# Redesigning a nanobody against sporulation initiation phosphotransferase F

The target was sporulation initiation phosphotransferase F, from Bacilli.

Target sequence: MKGKVLIVDDQFGIRILLNEVLQKEGYDTYQAANGVHALEIVTKYSPDLVLLDMKIPGMDGIEILKRMKVIDPDIRVIIMTAYGELDMIQEAKELGALTHFAKPFDIDDIRAAVKKYIPISTN

Starting nanobody, numbered sequentially along the chain: DVQLQASGGGSVQAGGSLRLSCVASQNISKFLALGWYRQVPGSQRERVALIFLVIIGYAGSVEGRFTISRDNAKNSIYLQMNNLKPEDSAVYYCRAAGDGDYWGQGTQVTVSS

Predicted structure:
Amino acid sequence: MKGKVLIVDDQFGIRILLNEVLQKEGYDTYQAANGVHALEIVTKYSPDLVLLDMKIPGMDGIEILKRMKVIDPDIRVIIMTAYGELDMIQEAKELGALTHFAKPFDIDDIRAAVKKYIPISTN
Amino acid sequence: DVQLQASGGGSVQAGGSLRLSCVASQNISKFLALGWYRQVPGSQRERVALIFLVIIGYAGSVEGRFTISRDNAKNSIYLQMNNLKPEDSAVYYCRAAGDGDYWGQGTQVTVSS
């Protein structure tokens, strides 16, 4: 198994698209439509990488990112934002987000970023 | 600041049990996350067990054999380790996190076949 990736996005089509792309690449994938479910998955299953949509209605994306780091200090997070969210992007980077993507995004760029940032066991 | 003191490690034969304890210098009820991690030299550390608010998670390799618990009155976090295997040998670290991230000094667990 290449690793465990959690996809957090309220839009069903985006979750399914990313899930299919990443499963085809050989990753174990998890999906959450909201932050509460995302935190449960991080606690129970310890994903290696999270794709976190910061623009889920009713969700404070920065707070969810903070809590993910509390749960797992080594967790890797890539955020997804709307174009022009410069202050949110900067705050997320200060909290340890690896990089960001604005929607609409290129699937090939997501595939490449996941491959780049997901940890590889060298035991 | 918060000090965490881990103890209870030792040597045991496969199939045996150990109970790890971690005593905090402050009230542990204020932390969002309390957990146990382990590390073998030359490897990345591994999360073993975690309490996050009311949610408990375990590494797949220890699920059903290990139990994390807490005692707020004693400011203590525990890890009950049953049916130990040689693969469980490592230094075990306790952690408390929330508005800060604190780690114990570690306690060695050695399981012989």

All structures were predicted, and every effect on binding was judged from those models rather than measured.

## Design 1: L50I+F52V+R95I+D101Y

In the binder's CDR2 loop, L50 rested on target I71, and F52 on target L39, T43 and I71. In CDR3, R95 hydrogen-bonded to the backbone of target V70 and I71 and lay against P73, which binder D101 grazed.

Following these substitutions, predicted binding was greatly reduced. No reliable pose emerged, plausibly because both an aromatic ring and the backbone hydrogen bonds were gone.

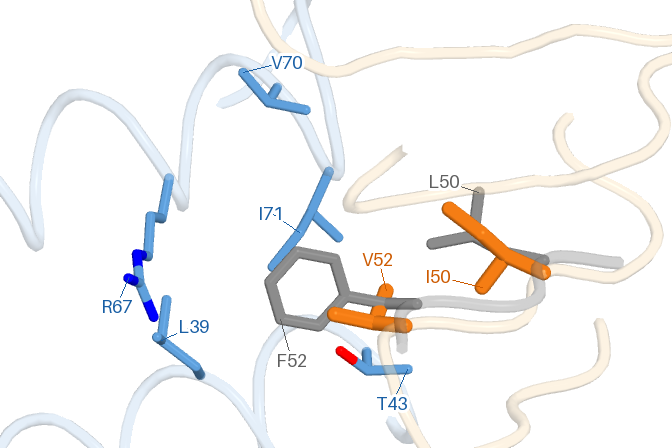
F52V and L50I, with old side chains in gray, new ones in orange, and target residues including L39, T43 and I71 in blue. The close-ups each come from a single predicted structure, whose polar contacts are dashed; the text goes by what most predictions agree on, which may be fewer bonds.

## Design 2: L50F+I56Y+Y58R+R95I

Binder L50 and R95 both contacted target I71. In CDR2, I56 brushed target T43 and K44, and Y58 just reached that lysine.

When this set was evaluated, the result was a far looser predicted binder than the starting design. Its placement was uncertain, though isoleucine could not have supplied arginine's side-chain hydrogen bonds.

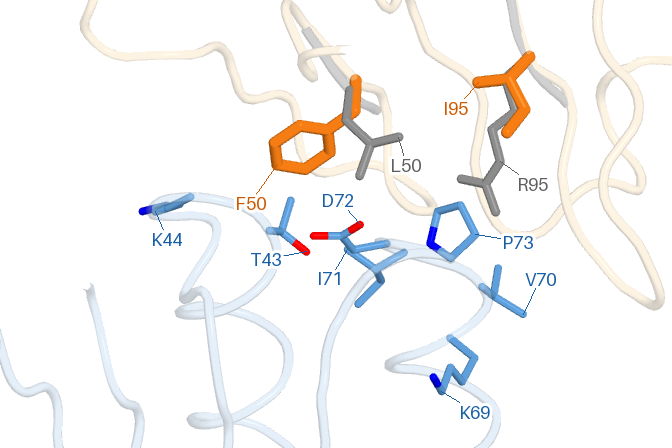
R95I and L50F, overlaid on the earlier pose near target V70, I71 and P73.

## Design 3: L50F+G98A

Binder L50 leaned on target I71, while G98 in CDR3 skimmed target V70.

As for this pair, it was predicted to bind much more loosely. The complex could not be modelled confidently. Both residues grew, so crowding against the target helix was one possible cause.

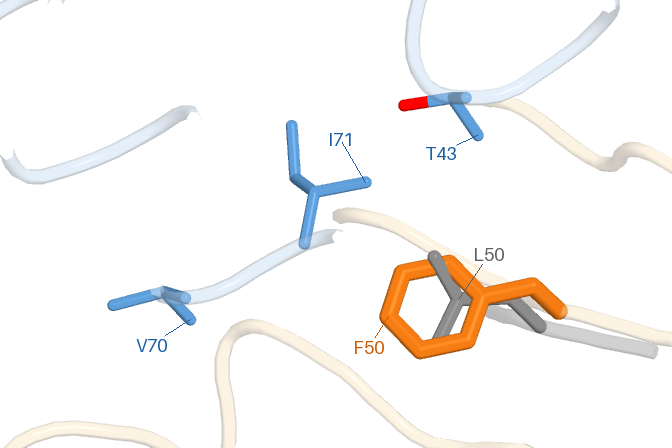
L50F beside target T43, V70 and I71.

## Design 4: L50F+F52M

Binder L50 and F52 shared target I71, with the ring also covering target L39 and T43.

Here the two were changed together, and predicted binding was sharply diminished. No dependable pose remained, suggesting that a ring at position 50 could not stand in for one at 52.

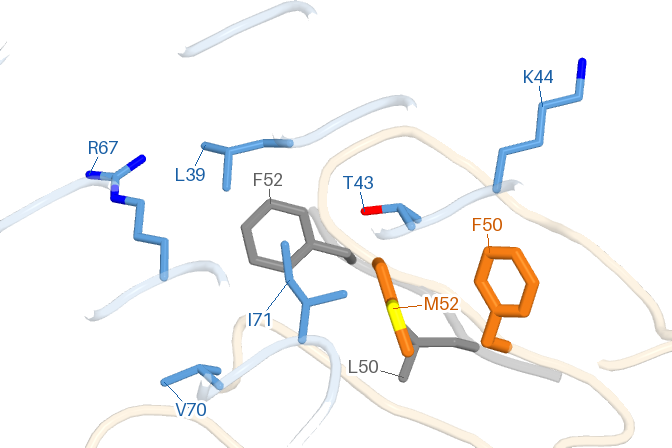
F52M and L50F near target L39, T43 and I71.

## Design 5: F52N+G57N

Asparagine replaced both binder F52, which covered target L39, T43 and I71, and CDR2's G57, which lightly touched target T43 and K44.

Under these substitutions, the modelled interface became far weaker, with no clear arrangement. A small polar amide was probably a poor cover for the hydrophobic patch, although losing glycine may also have mattered.

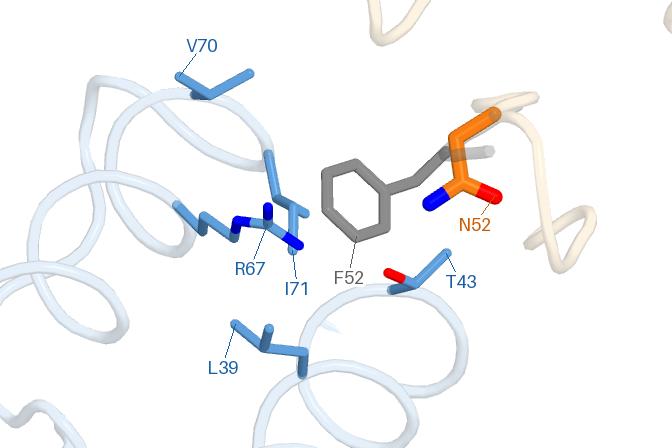
F52N, overlaid on the earlier pose near target L39, T43 and I71.

## Design 6: F52Y+I55T+I56T+Y58F

All four positions lay in CDR2. Binder F52 sat on target L39, T43 and I71, and binder I55 on target E40, T43 and K44. Binder I56 and Y58 made only glancing contacts around target K44.

Following these changes, predicted binding was enhanced, and this became the working design. Y52 kept the ring's packing and added a hydrogen bond to target R67. T55 retained target T43 and K44 but left E40, while binder T56 and F58 stayed peripheral.

Elsewhere, binder Y37 lost its hydrogen bond to the target I71 backbone, and binder R45 its salt bridge with target D74. The new hydroxyl, or threonines better suited to a polar surface, may have outweighed those losses.

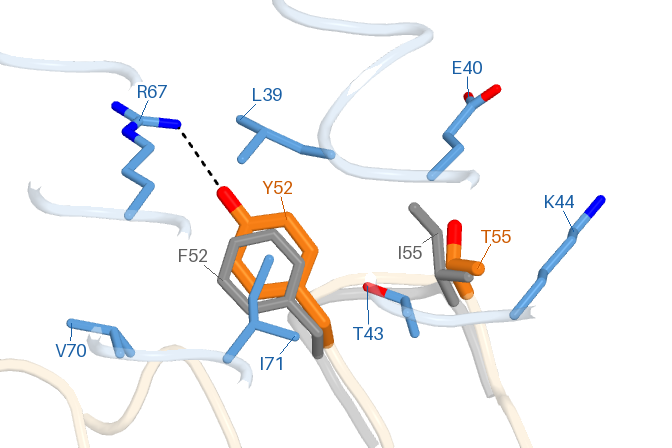
F52Y and I55T with target L39, T43, K44, R67 and I71.

## Design 7: G57L+A97I+G98I

Binder G57 grazed target T43 and K44, while CDR3's A97 and G98 just reached target V70.

On evaluation, this was a much looser predicted binder than the working design. It found no convincing pose, perhaps because the larger side chains needed room that these positions lacked.

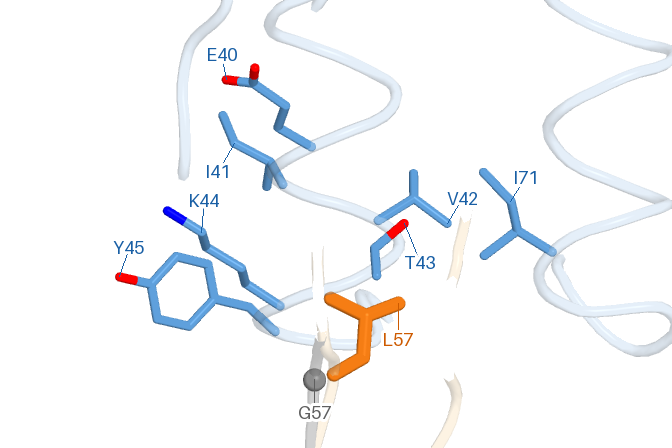
G57L, overlaid on the earlier pose near target T43 and K44.

## Design 8: L50Y+Y52M+T56R+D101I

Binder L50 and Y52 met target I71, and the tyrosine also bonded to target R67. Binder T56 brushed target T43 and K44, and binder D101 skimmed target P73.

As for this combination, modelled binding was far looser, and the contacts were unresolved. As in design 4, position 50 gained a ring while 52 lost one, which may have disrupted the same packing.

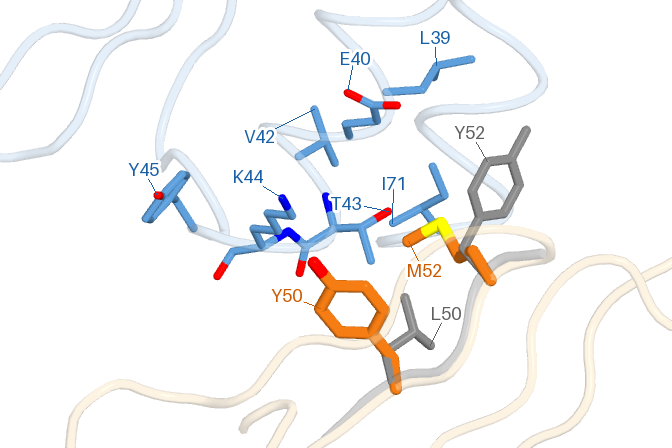
Y52M and L50Y, overlaid on the earlier pose near target L39, T43 and I71.

## Design 9: A33D+L50F+Y52F+G57N

A33 in the binder's CDR1 lightly touched target V70. Binder L50 and Y52 rested on target I71, and binder G57 bordered target T43 and K44.

Here all four were replaced, and predicted binding was greatly diminished, leaving no trustworthy pose. Phenylalanine at 52 had served in the starting design, so added bulk at 50 or 57, or a charge beside the target's valine, seemed likelier causes.

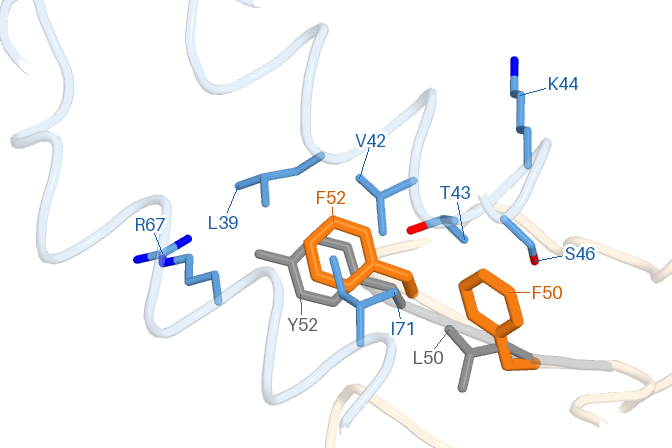
Y52F and L50F, overlaid on the earlier pose near target T43, R67 and I71.

## Design 10: Y52I+T55Y+T56N+A97Y

Binder Y52 spanned target L39, T43, R67 and I71. Binder T55 and, more faintly, T56 touched target T43 and K44, while binder A97 grazed target V70.

Under this set, the predicted interface became much weaker. The nanobody could not be placed reliably, possibly because of the missing ring at 52 or the bulky new tyrosines.

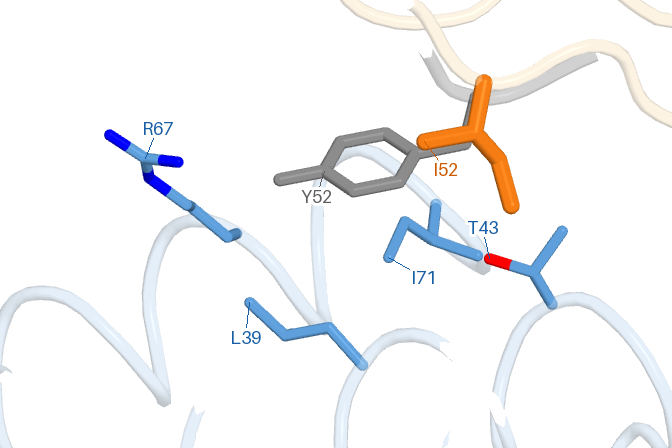
Y52I, overlaid on the earlier pose near target L39, T43, R67 and I71.

## Design 11: Y52K+G57I

Binder Y52 covered target L39, T43 and I71 and bonded to R67, while binder G57 skimmed target T43 and K44.

Following this pair, computed binding was sharply reduced, with no settled pose. Lysine would have brought positive charge to a hydrophobic patch beside an arginine, and isoleucine may have crowded position 57.

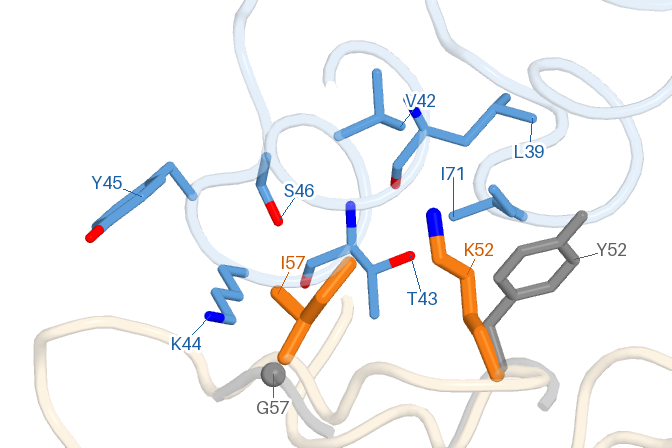
Y52K and G57I, overlaid on the earlier pose near target L39, T43, K44 and I71.

## Design 12: Y52F+V54T+F58Y+D101T

Binder Y52 hydrogen-bonded to target R67, and CDR2's V54 had no lasting contact. Binder F58 and D101 grazed target K44 and P73, respectively.

Once evaluated, this was about as tight a predicted binder as the working design, which was retained. F52 lost the hydrogen bond but packed against target R67 as well as L39, T43 and I71. Binder Y58 still brushed target K44, and binder T54 and T101 made no steady contact. The ring at 52 therefore seemed more important than its hydroxyl.

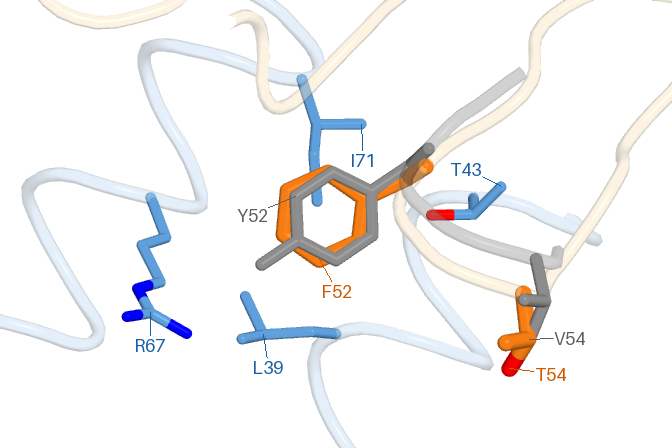
Y52F and V54T, shown with target L39, T43, R67 and I71.

## Design 13: L32E+L50T+L53I

L32 in the binder's CDR1 lay against target V70, and binder L50 against target I71. CDR2's L53 had no consistent partner.

As for this trio, it was predicted to bind more tightly and became the working design. E32 formed a salt bridge with target R67, T50 only grazed target T43 and I71, and binder I53 remained unengaged. In the framework, Y37 regained its bond to the target I71 backbone and met target P73, while R45 recovered its salt bridge with target D74.

Charge pairing may have helped, and a smaller residue at 50 may have let the framework settle closer, but neither effect was isolated.

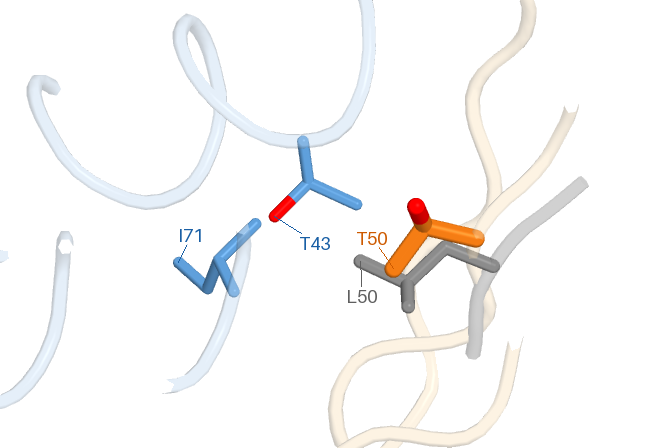
L50T beside target T43 and I71.

## Design 14: K30N+V54T

Neither K30 in the binder's CDR1 nor V54 in CDR2 touched the target steadily.

Here both were made small and polar, and predicted binding was enhanced, so the pair joined the working design. Neither new residue made a stable contact, leaving the gain unexplained.

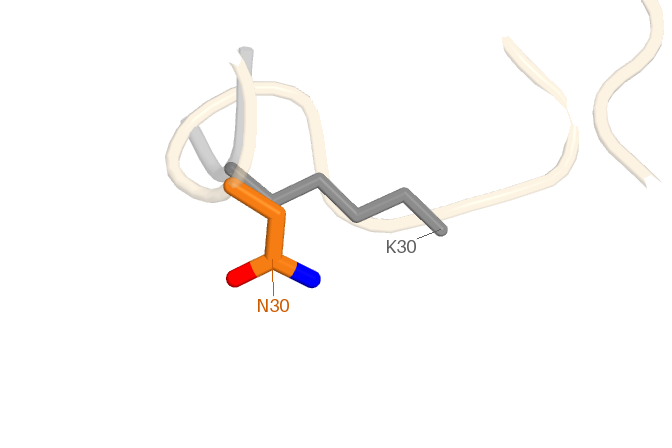
K30N, with no target residue close enough to be drawn.

## Design 15: A33W+T55E+G57E

Binder A33 by now sat against target V70. Binder T55 rested on target T43 and K44, which binder G57 also brushed.

Under these substitutions, the modelled interface became far weaker, and no credible pose appeared. Glutamate might have paired with target K44, but crowding at 33 or 57 could have outweighed any attraction.

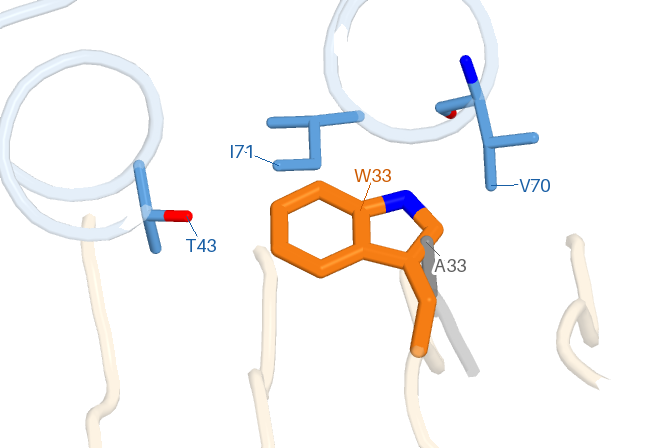
A33W near target T43, V70 and I71.

## Design 16: T50Y+G98R+D101A

In the working design, binder T50 nestled against target T43. Binder G98 and D101 skimmed target V70 and P73, respectively.

Following these changes, predicted binding was greatly reduced. The contacts were uncertain, but every design with a ring at 50 had fared similarly, suggesting limited space there.

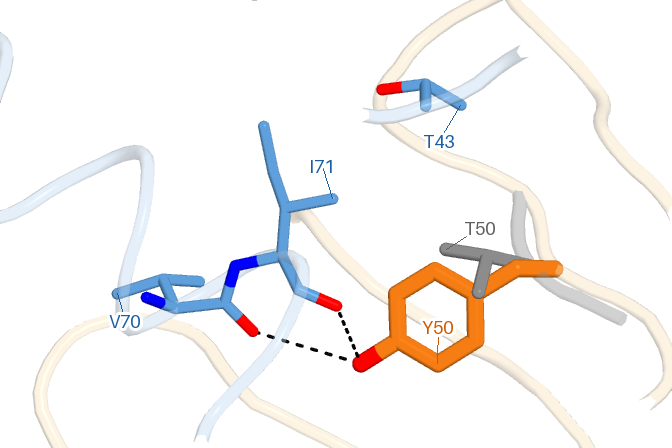
T50Y beside target T43, V70 and I71.

## Design 17: E32V+T50V+G57W

Binder E32 paired with target R67, binder T50 met target T43, and binder G57 grazed target T43 and K44.

Evaluated together, these substitutions gave a far looser predicted binder than the working design, without a reliable pose. Valine could not keep the salt bridge, and tryptophan may not have fitted in glycine's place.

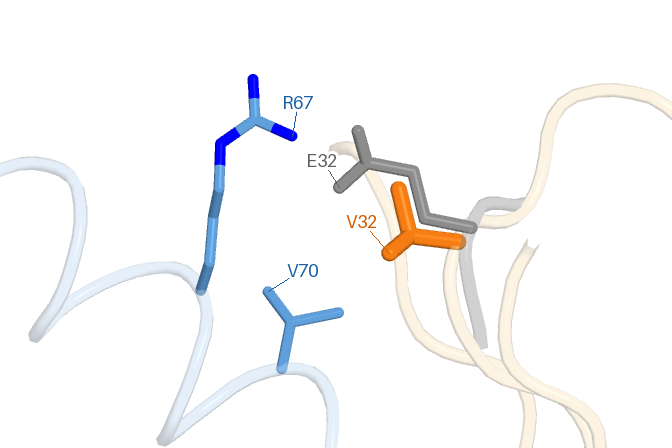
E32V, overlaid on the earlier pose near target R67 and V70.

## The final design and what this target wants

Design 14 was the best overall, carrying K30N+L32E+L50T+F52Y+L53I+V54T+I55T+I56T+Y58F. Its predicted binding was far better than the starting design's, although confidence in the modelled interface was only moderate.

Final sequence: DVQLQASGGGSVQAGGSLRLSCVASQNISNFEALGWYRQVPGSQRERVATIYITTTGFAGSVEGRFTISRDNAKNSIYLQMNNLKPEDSAVYYCRAAGDGDYWGQGTQVTVSS

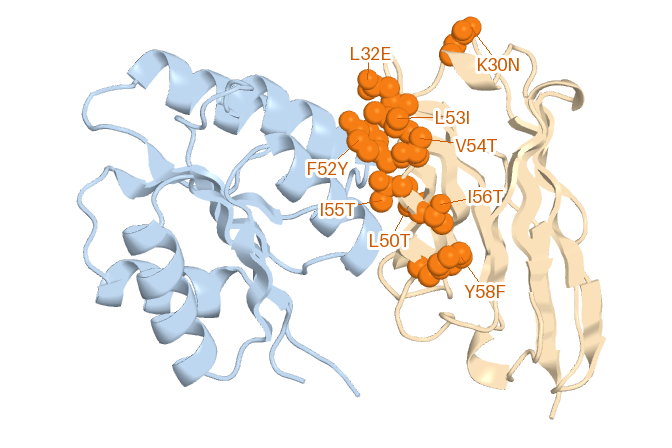
The final complex, with the target in pale blue, the binder in pale orange and side chains that differ from the start as orange spheres.

The predictions favored tyrosine or phenylalanine at binder position 52, covering target L39, T43 and I71. Around that ring, they favored glutamate at 32 facing target R67, alanine at 33 against target V70, threonine at 50 against target T43, and threonine at 55 against target T43 and K44. The substitutions arrived in groups, so their individual contributions remained uncertain.

Unchanged polar and aromatic residues carried the rest of the interface. Binder R95 hydrogen-bonded to the target backbone at K69, V70 and I71, and binder R47 did so at target V42 and T43 while also bonding to S46. Binder R45 paired with target D74, and binder Y37 and W103 lay against target P73, with the tyrosine also bonding to the target I71 backbone.

The predictions argued against a ring at binder position 50, a nonaromatic residue at 52, replacing G57 or R95, and enlarging A33, A97 or G98. Every design with one of those changes lost much of its predicted binding, though always alongside other substitutions.